Biochemist: The target is an adenine methyltransferase from Haloferacales, possibly just one domain of it; such enzymes add a methyl group to adenine. The binder is a minibinder of 63 residues.
Target sequence: MANESEDVDVGDSTATDGGSVLQGHRQETEDNEYATPPEIWRPLARATGGFDVDPASGAEPVSIAPIRYTEAEDGLSKAWEGSVFLNPPWSSNGDGSAKETWLRKARNEANRAKVDVVVVVLPADTSAHWFHDHVLAAEAVCLVGPGRIPFVGEDRNPSFQLAVAAFGDVDRDLVDALETLGAVIRGHTVVDDTTQASLGAIDEASTVSGGDRR
Starting binder sequence: RISIYDAYDKDLEENIELLIELLAGSDEDADLDPDSPEYQARKERRERWAEFLYENYIKPQLQ

Predicted complex (target, then binder):
Amino acid sequence: MANESEDVDVGDSTATDGGSVLQGHRQETEDNEYATPPEIWRPLARATGGFDVDPASGAEPVSIAPIRYTEAEDGLSKAWEGSVFLNPPWSSNGDGSAKETWLRKARNEANRAKVDVVVVVLPADTSAHWFHDHVLAAEAVCLVGPGRIPFVGEDRNPSFQLAVAAFGDVDRDLVDALETLGAVIRGHTVVDDTTQASLGAIDEASTVSGGDRR
Amino acid sequence: RISIYDAYDKDLEENIELLIELLAGSDEDADLDPDSPEYQARKERRERWAEFLYENYIKPQLQ
Repeated sequence: MANESEDVDVGDSTATDGGSVLQGHRQETEDNEYATPPEIWRPLARATGGFDVDPASGAEPVSIAPIRYTEAEDGLSKAWEGSVFLNPPWSSNGDGSAKETWLRKARNEANRAKVDVVVVVLPADTSAHWFHDHVLAAEAVCLVGPGRIPFVGEDRNPSFQLAVAAFGDVDRDLVDALETLGAVIRGHTVVDDTTQASLGAIDEASTVSGGDRR
Repeated sequence: RISIYDAYDKDLEENIELLIELLAGSDEDADLDPDSPEYQARKERRERWAEFLYENYIKPQLQ
């Protein structure tokens, strides 16, 4: 009869390590913070006239705003003012919601009279719920490219696909700066009202089941 | 802690150029009435942040 082919012992032991390796990427990146490269923040600062607040600043001395909130100070709990540069935590191992929480805060603050604009740097994860729910709702979104942007770190310089979302008062200077960084999408496109009126049933169909809340 | 990519020659020159551009203002600023509150508010922001840029990104590299 057939021998007992090699089975469980081989793959599953390493799978535990393999699963740890997938989570290990997070461990390495948690020990090394990556500052937003000047190629990103310089054109944006030029366009906004600088940034007043950096609400998710790293613990390192590098900051691009005179008012900074580190993790210990909790920028989510603060009222922001002026022009805001936000590079939120990208790692949300296990909770999946840090970017969404920061994006909701950014949108809320951008609606306050004392906030001019909030500029947010994020991975261009177009499949993520937070991308669809919040990034695509921004006044302007830049898909940075072509090409990837290397971030600078101590051990490695990883390259990321980036998006820059701008909420609030997005003026011509800021749009022009975003266009030097990549392809820019503004607000929502106005649909021909004649088409919309005659296709009311289509609008209803597109909201059928609502599979998910908005 | 500063990475080697912030080496003094290149980042310093680019930061000084940014400082000059902030102090000069944009073409959009030039289209505003210099006596208007809007122009003055934009100018104050640029000048305040230019000082921040100098103190934190330029001055340390000159020493």
How does the starting design sit?

Structural biologist: It lays three helices against the target. On helix 1, the binder's Asp11, Glu14, Asn15, Leu18 and Glu21 meet the target's Arg42 and Arg46. The binder's Glu28 and Asp31, on helix 2, lie near the target's Asp171, Arg172 and Asp173. Helix 3 brings Arg45 to the target's Asp52, Asp116 and Ser83, while Trp49, Phe52 and Tyr57 cover a more greasy stretch from Trp41 to Pro66. All of this, poses and binding effects alike, is computed rather than measured, and may be mistaken.

Biochemist: The first step pairs tyrosine 5 to alanine, in a loop, with glutamate 21 to lysine, on helix 1. What happens?

Structural biologist: The variant is about as likely to bind as the template, by the model, so the template stays. Residue 5 touches nothing on the target before or after. Glu21 packs on the target's Arg46 and forms a salt bridge with it; Lys21 keeps only the packing. Putting two positive charges together should cost something, and the contacts don't show what makes up for it.

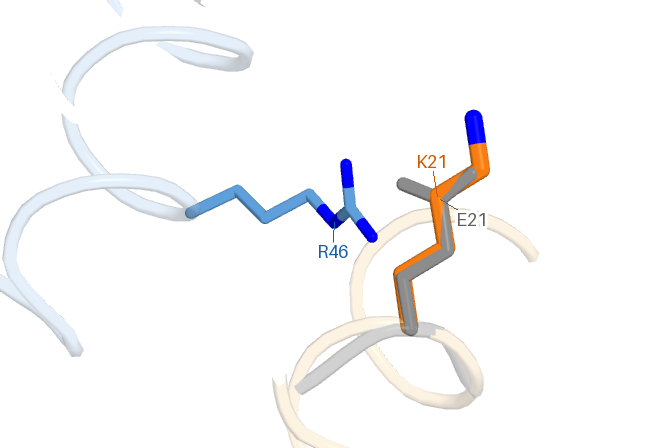
Glutamate 21 to lysine beside the target's Arg46, with the old side chain gray, the new one orange and the target blue. These views use one predicted model apiece and draw its polar contacts as dashes; some don't hold up in repeat predictions, and the text doesn't count them.

Biochemist: Next come glutamate 14 to glutamine, on helix 1, and phenylalanine 52 to methionine, on helix 3.

Structural biologist: Together they make the design less likely to bind, by the model, and the template is unchanged. Gln14 still packs on the target's Arg42 and hydrogen-bonds to it, but the salt bridge is gone. Met52 stays on Ile64 and Ala65 but loses Pro66. Farther off, Ser26 loses its hydrogen bond to the target's Asp173. A neutral side chain probably answers an arginine less well than an acid does, though the step can't divide the loss between the two substitutions.

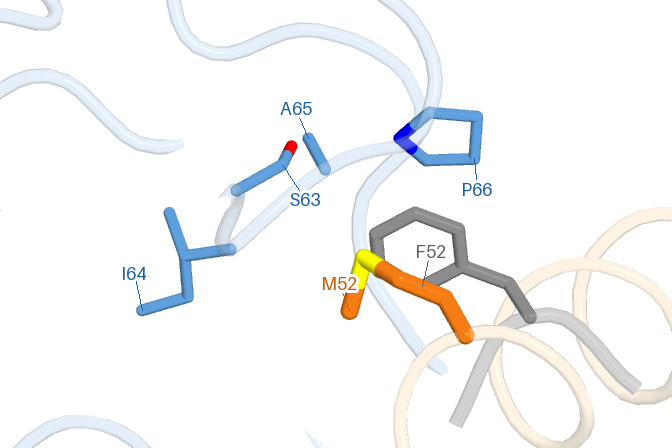
Phenylalanine 52 to methionine, near the target's Ser63, Ile64, Ala65 and Pro66.

Biochemist: Now tyrosine 5 to histidine, with arginine 48 to leucine on helix 3.

Structural biologist: By the model this pair is less likely to bind, and it isn't carried forward. Residue 5 again has no contact with the target, as tyrosine or as histidine. Arg48 forms a salt bridge with the target's Asp52, whereas Leu48 reaches nothing. The likely reason is that leucine has no charge to offer an aspartate, but the two substitutions are not tested apart.

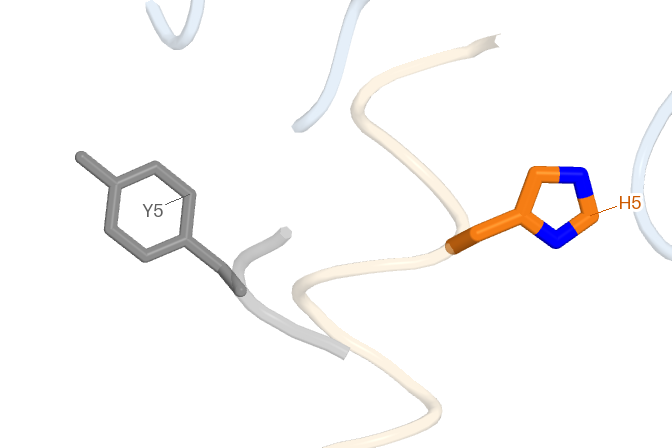
Tyrosine 5 to histidine, with no target residue close enough to be drawn.

Biochemist: What about leucine 18 to glutamine on helix 1, together with arginine 45 to isoleucine on helix 3?

Structural biologist: The model makes this variant far less likely to bind, and the template holds. Leu18 lies against the target's Arg42 and Arg46. Arg45 bridges to Asp52 and Asp116, hydrogen-bonds to Ser83 and packs on Gly49. The model can't place the variant reliably, so its new contacts are unknown. Isoleucine can't pair with those two acids, which may be much of the trouble.

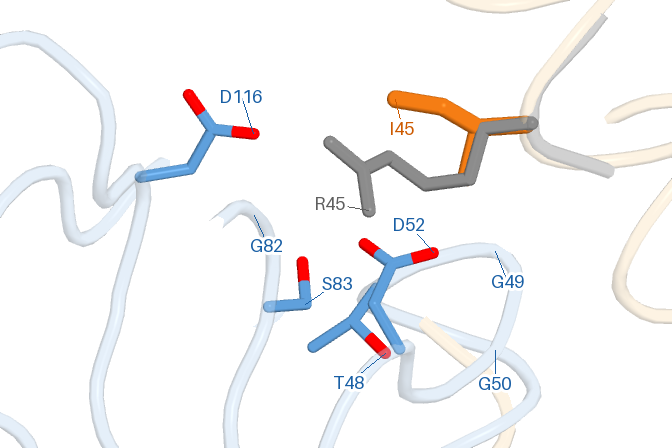
Arginine 45 to isoleucine, laid onto the earlier pose, near the target's Asp52, Ser83 and Asp116.

Biochemist: The next step stays on helix 1: aspartate 11 to asparagine and asparagine 15 to alanine.

Structural biologist: That pair is far less likely to bind, by the model, and the template remains. Both residues serve the target's Arg42, Asp11 through a salt bridge and Asn15 through a hydrogen bond. No trustworthy pose exists for the variant. Asparagine lacks the negative charge and alanine lacks any polar group, so the arginine is probably left poorly satisfied.

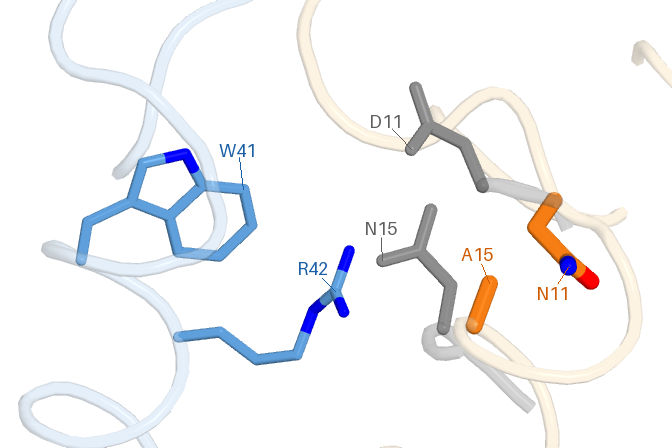
Aspartate 11 to asparagine and asparagine 15 to alanine, near the target's Trp41 and Arg42.

Biochemist: Position 45 comes up again, as arginine 45 to glycine, along with arginine 1 to glutamine in the first loop.

Structural biologist: Binding becomes far less likely, by the model, and the template is kept. In the template, Arg1 packs on the target's Glu154, and Arg45 has the bridges to Asp52 and Asp116. Where the variant's residues end up is unclear. Glycine has no side chain to reach the acids, a plausible cause, though the change at position 1 may add to it.

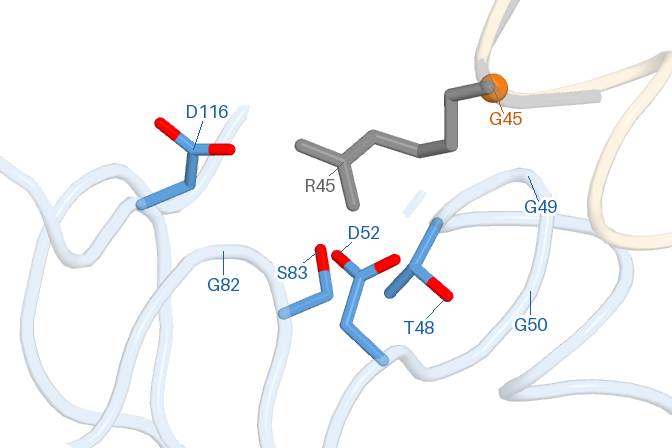
Arginine 45 to glycine, laid onto the earlier pose, near the target's Asp52, Ser83 and Asp116.

Biochemist: Then glutamate 28 to arginine, on helix 2, with arginine 46 to alanine, on helix 3.

Structural biologist: By the model the result is far less likely to bind, so nothing changes in the template. Glu28 sits close to two like charges, the target's Asp171 and Asp173, yet it packs on Asp173 and hydrogen-bonds to its backbone. The binder's Arg46 packs on the target's Gly49. On charge alone, arginine ought to suit those aspartates. The old contacts don't explain the loss, and the new pose is too uncertain to help.

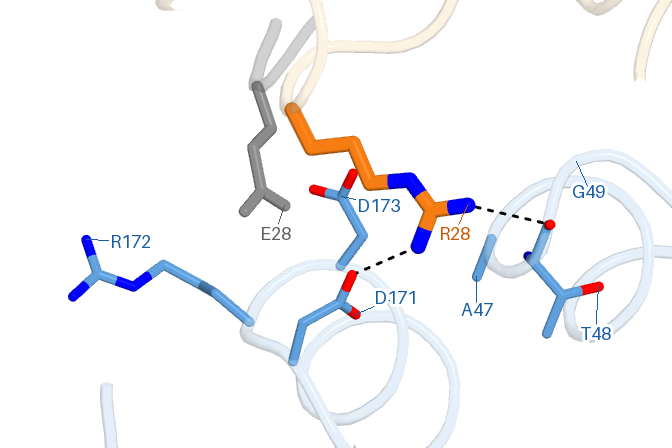
Glutamate 28 to arginine, near the target's Asp171, Arg172 and Asp173.

Biochemist: A milder change at that position follows, glutamate 28 to aspartate, joined by arginine 1 to tryptophan.

Structural biologist: This one is less likely to bind, by the model, and the template stands. Asp28 repeats the contacts of Glu28, including the hydrogen bond to the backbone of Asp173. Trp1, however, no longer rests on the target's Glu154. The visible loss is therefore at position 1, perhaps because tryptophan lacks arginine's positive charge, but the step doesn't prove that.

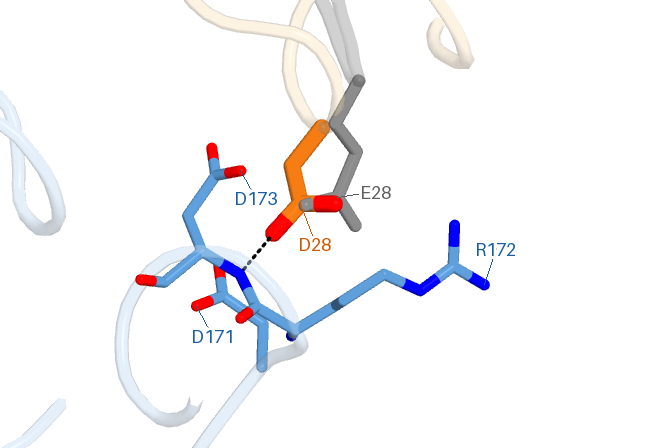
Glutamate 28 to aspartate, near the target's Asp171, Arg172 and Asp173.

Biochemist: Tyrosine 5 to histidine returns, now with serine 26 to threonine in the loop before helix 2.

Structural biologist: The design is more likely to bind, by the model, and it becomes the new template with both substitutions. Thr26 keeps serine's hydrogen bond to the target's Asp173 and also packs on that residue. Threonine's extra methyl group probably supplies the added packing. His5 still touches nothing on the target, although the pair is only judged as a whole.

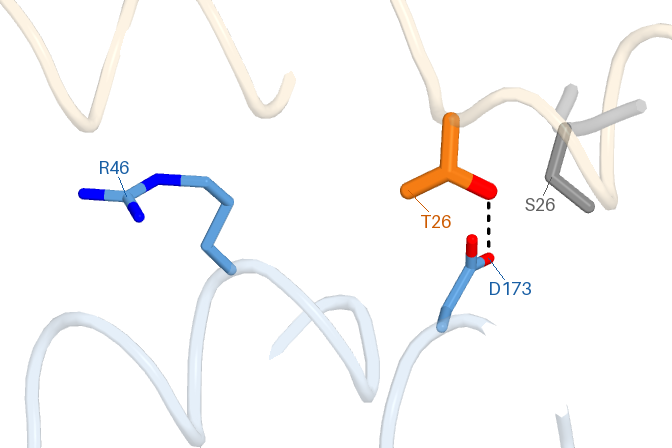
Serine 26 to threonine, near the target's Arg46 and Asp173.

Biochemist: On this template, glutamate 14 to threonine is combined with phenylalanine 52 to valine.

Structural biologist: Far less likely to bind, by the model; the template doesn't move. Glu14 has packing and a salt bridge on the target's Arg42, and Phe52 covers Ile64, Ala65 and Pro66. The variant's own contacts can't be read with confidence. Threonine is uncharged and valine is much smaller than phenylalanine, so both contacts may suffer.

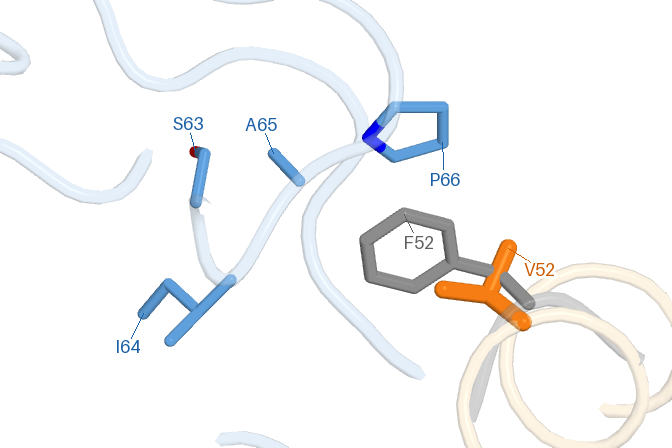
Phenylalanine 52 to valine, laid onto the earlier pose, near the target's Ile64, Ala65 and Pro66.

Biochemist: Consider glutamate 28 to aspartate once more, this time with tryptophan 49 to histidine on helix 3.

Structural biologist: The model finds the pair far less likely to bind, and the template is retained. The whole pose shifts. Trp49 packs on the target's Trp41, Ala45, Gly50 and Phe51; His49 gives up Trp41 and Ala45, and gains Pro66 and a hydrogen bond to Asp52. Asp28 keeps the salt bridge to Arg172 that Glu28 makes in this template. Histidine's smaller, more polar ring may cover the greasy patch less well.

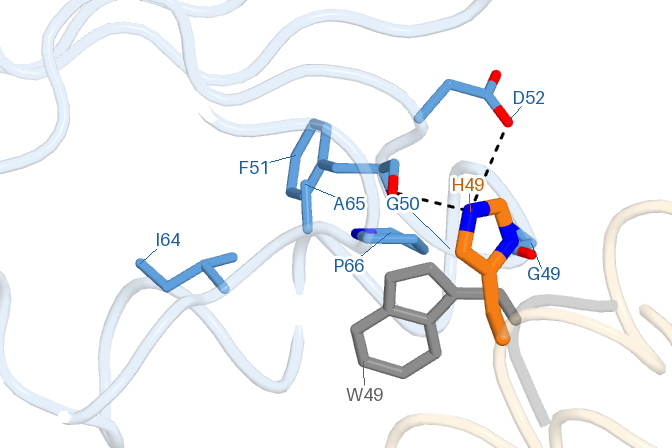
Tryptophan 49 to histidine, near the target's Gly50, Phe51, Asp52 and Pro66.

Biochemist: And glutamate 28 to leucine, with proline 60 to leucine near the end of helix 3?

Structural biologist: It is far less likely to bind, by the model, and is left behind. Leu28 packs on the target's Arg46 and Asp173 but loses the salt bridge to Arg172, as an uncharged side chain must. The pose shifts, and Thr26 loses both its contacts with Asp173. Residue 60 has no target contact in either form.

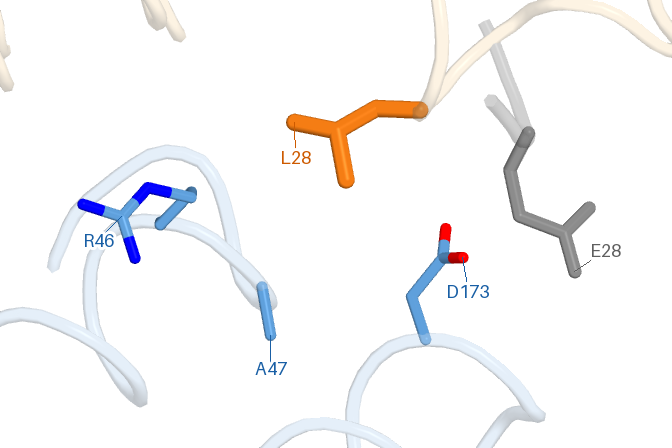
Glutamate 28 to leucine, near the target's Arg46, Ala47 and Asp173.

Biochemist: Next, aspartate 11 to glutamine is paired with the binder's arginine 42 to glycine, on helix 3.

Structural biologist: Binding is far less likely, by the model, and the template stays put. Gln11 hydrogen-bonds to the target's Arg42 and packs on Pro38, but the salt bridge has gone. The binder's Arg42 loses its bridges to Asp171 and Asp173, since glycine has no side chain to make them. Charge pairing is lost at both positions, which probably matters, in unknown shares.

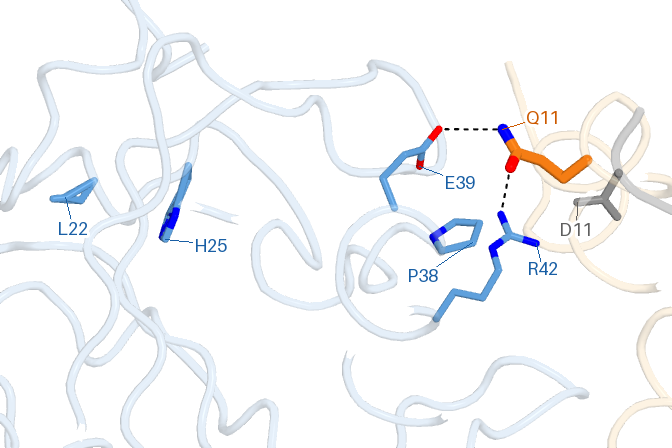
Aspartate 11 to glutamine, near the target's Pro38 and Arg42.

Biochemist: Position 49 is revisited with tryptophan 49 to tyrosine, alongside glutamine 61 to arginine.

Structural biologist: This pair is more likely to bind, by the model, and both substitutions enter the template. Tyr49 still packs on the target's Ala45, Gly50 and Phe51 and hydrogen-bonds to the backbone of Ile64. It gains Pro66 while giving up Trp41 and the bond to Phe51's backbone. Tyrosine is aromatic yet polar at its tip, which may suit this mixed surface. Residue 61 has no target contact before or after.

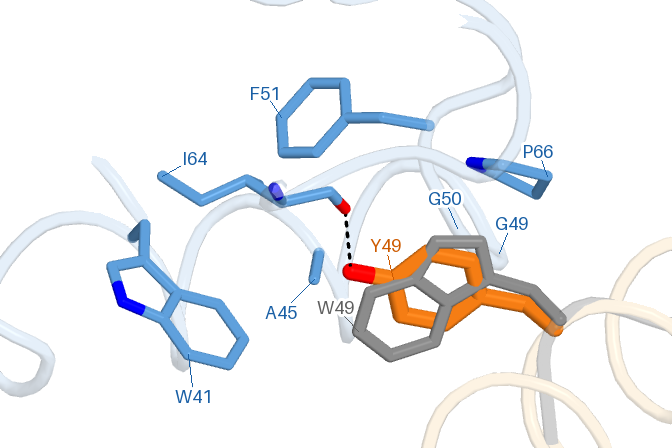
Tryptophan 49 to tyrosine, near the target's Ala45, Phe51, Ile64 and Pro66.

Biochemist: From there, arginine 48 to lysine and tyrosine 49 to arginine.

Structural biologist: Far less likely to bind, by the model, so the template is kept. Arg48 now only grazes the target's Asp52, and lysine would preserve its charge. Tyr49 has much more to lose, though the variant's pose is unsettled. Arginine brings charge and no aromatic ring to a largely greasy patch, a likely but unisolated cause.

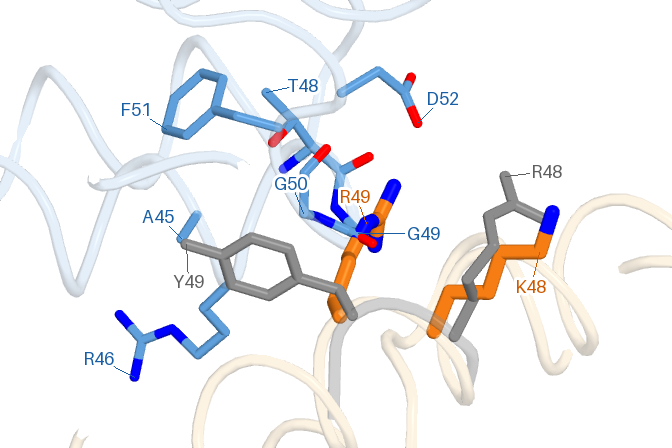
Tyrosine 49 to arginine and arginine 48 to lysine, laid onto the earlier pose, near the target's Ala45, Phe51 and Asp52.

Biochemist: Last, glutamate 21 to serine with aspartate 29 to glutamate.

Structural biologist: The pair is no more and no less likely to bind, by the model, and the template is unchanged. Ser21 swaps the salt bridge for a hydrogen bond to the target's Arg46 and keeps some packing. The binder's Arg42 gains a bridge to Asp171, while Arg45 loses its bond to Ser83. These gains and losses may roughly cancel. Residue 29 makes no steady contact either way.

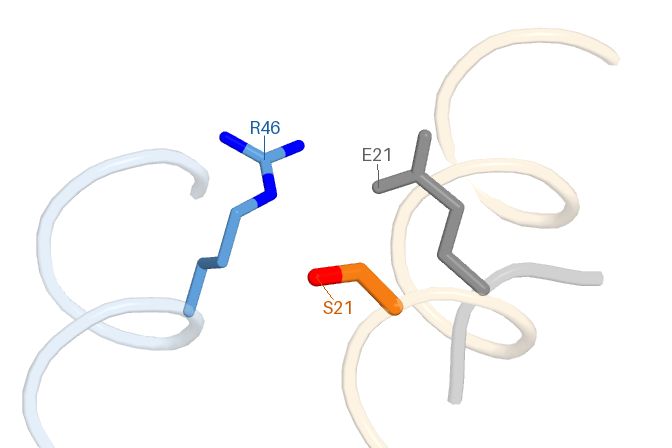
Glutamate 21 to serine, near the target's Arg46.

Biochemist: Which design is best overall, then?

Structural biologist: The template as it stands, with His5, Thr26, Tyr49 and Arg61. It is more likely to bind than the starting design, by the model.
Final binder sequence: RISIHDAYDKDLEENIELLIELLAGTDEDADLDPDSPEYQARKERRERYAEFLYENYIKPRLQ

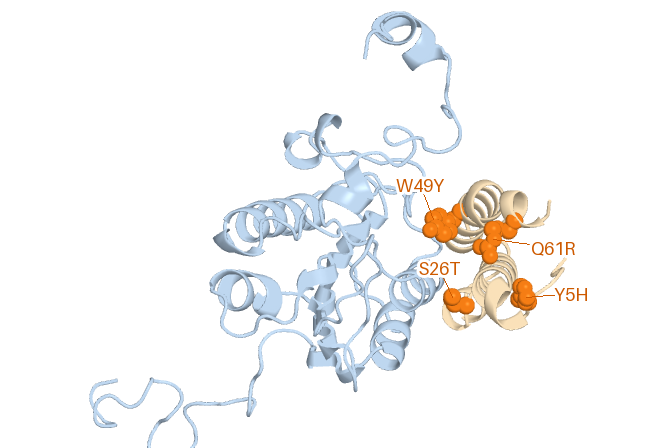
The whole final complex, target pale blue and binder pale orange, with the side chains that differ from the start as orange spheres.

Biochemist: What does this target want from a binder?

Structural biologist: The predictions favor acids on helix 1 facing the target's Arg42 and Arg46. Asp11 looks worth keeping, since both neutral replacements fall in losing pairs, and so does Glu14, with the same doubt. Position 21 is more forgiving: lysine and serine each leave the prediction about level. Near the target's Arg172 and Asp173, they favor Glu28 and Thr26, though every change at 28 comes with a partner.

On helix 3, Arg45 should stay a long, positive side chain for Asp52 and Asp116; isoleucine and glycine both accompany large losses. Position 49 favors an aromatic that can also hydrogen-bond, with tyrosine ahead of tryptophan, while histidine and arginine fare badly in their pairs. Phe52 seems to need its bulk, but both tests also alter Glu14. Avoid stripping charge from the residues that face charged partners, or putting small or charged side chains on the greasy patch. Positions 5 and 61 touch nothing, so their part in the gains remains open.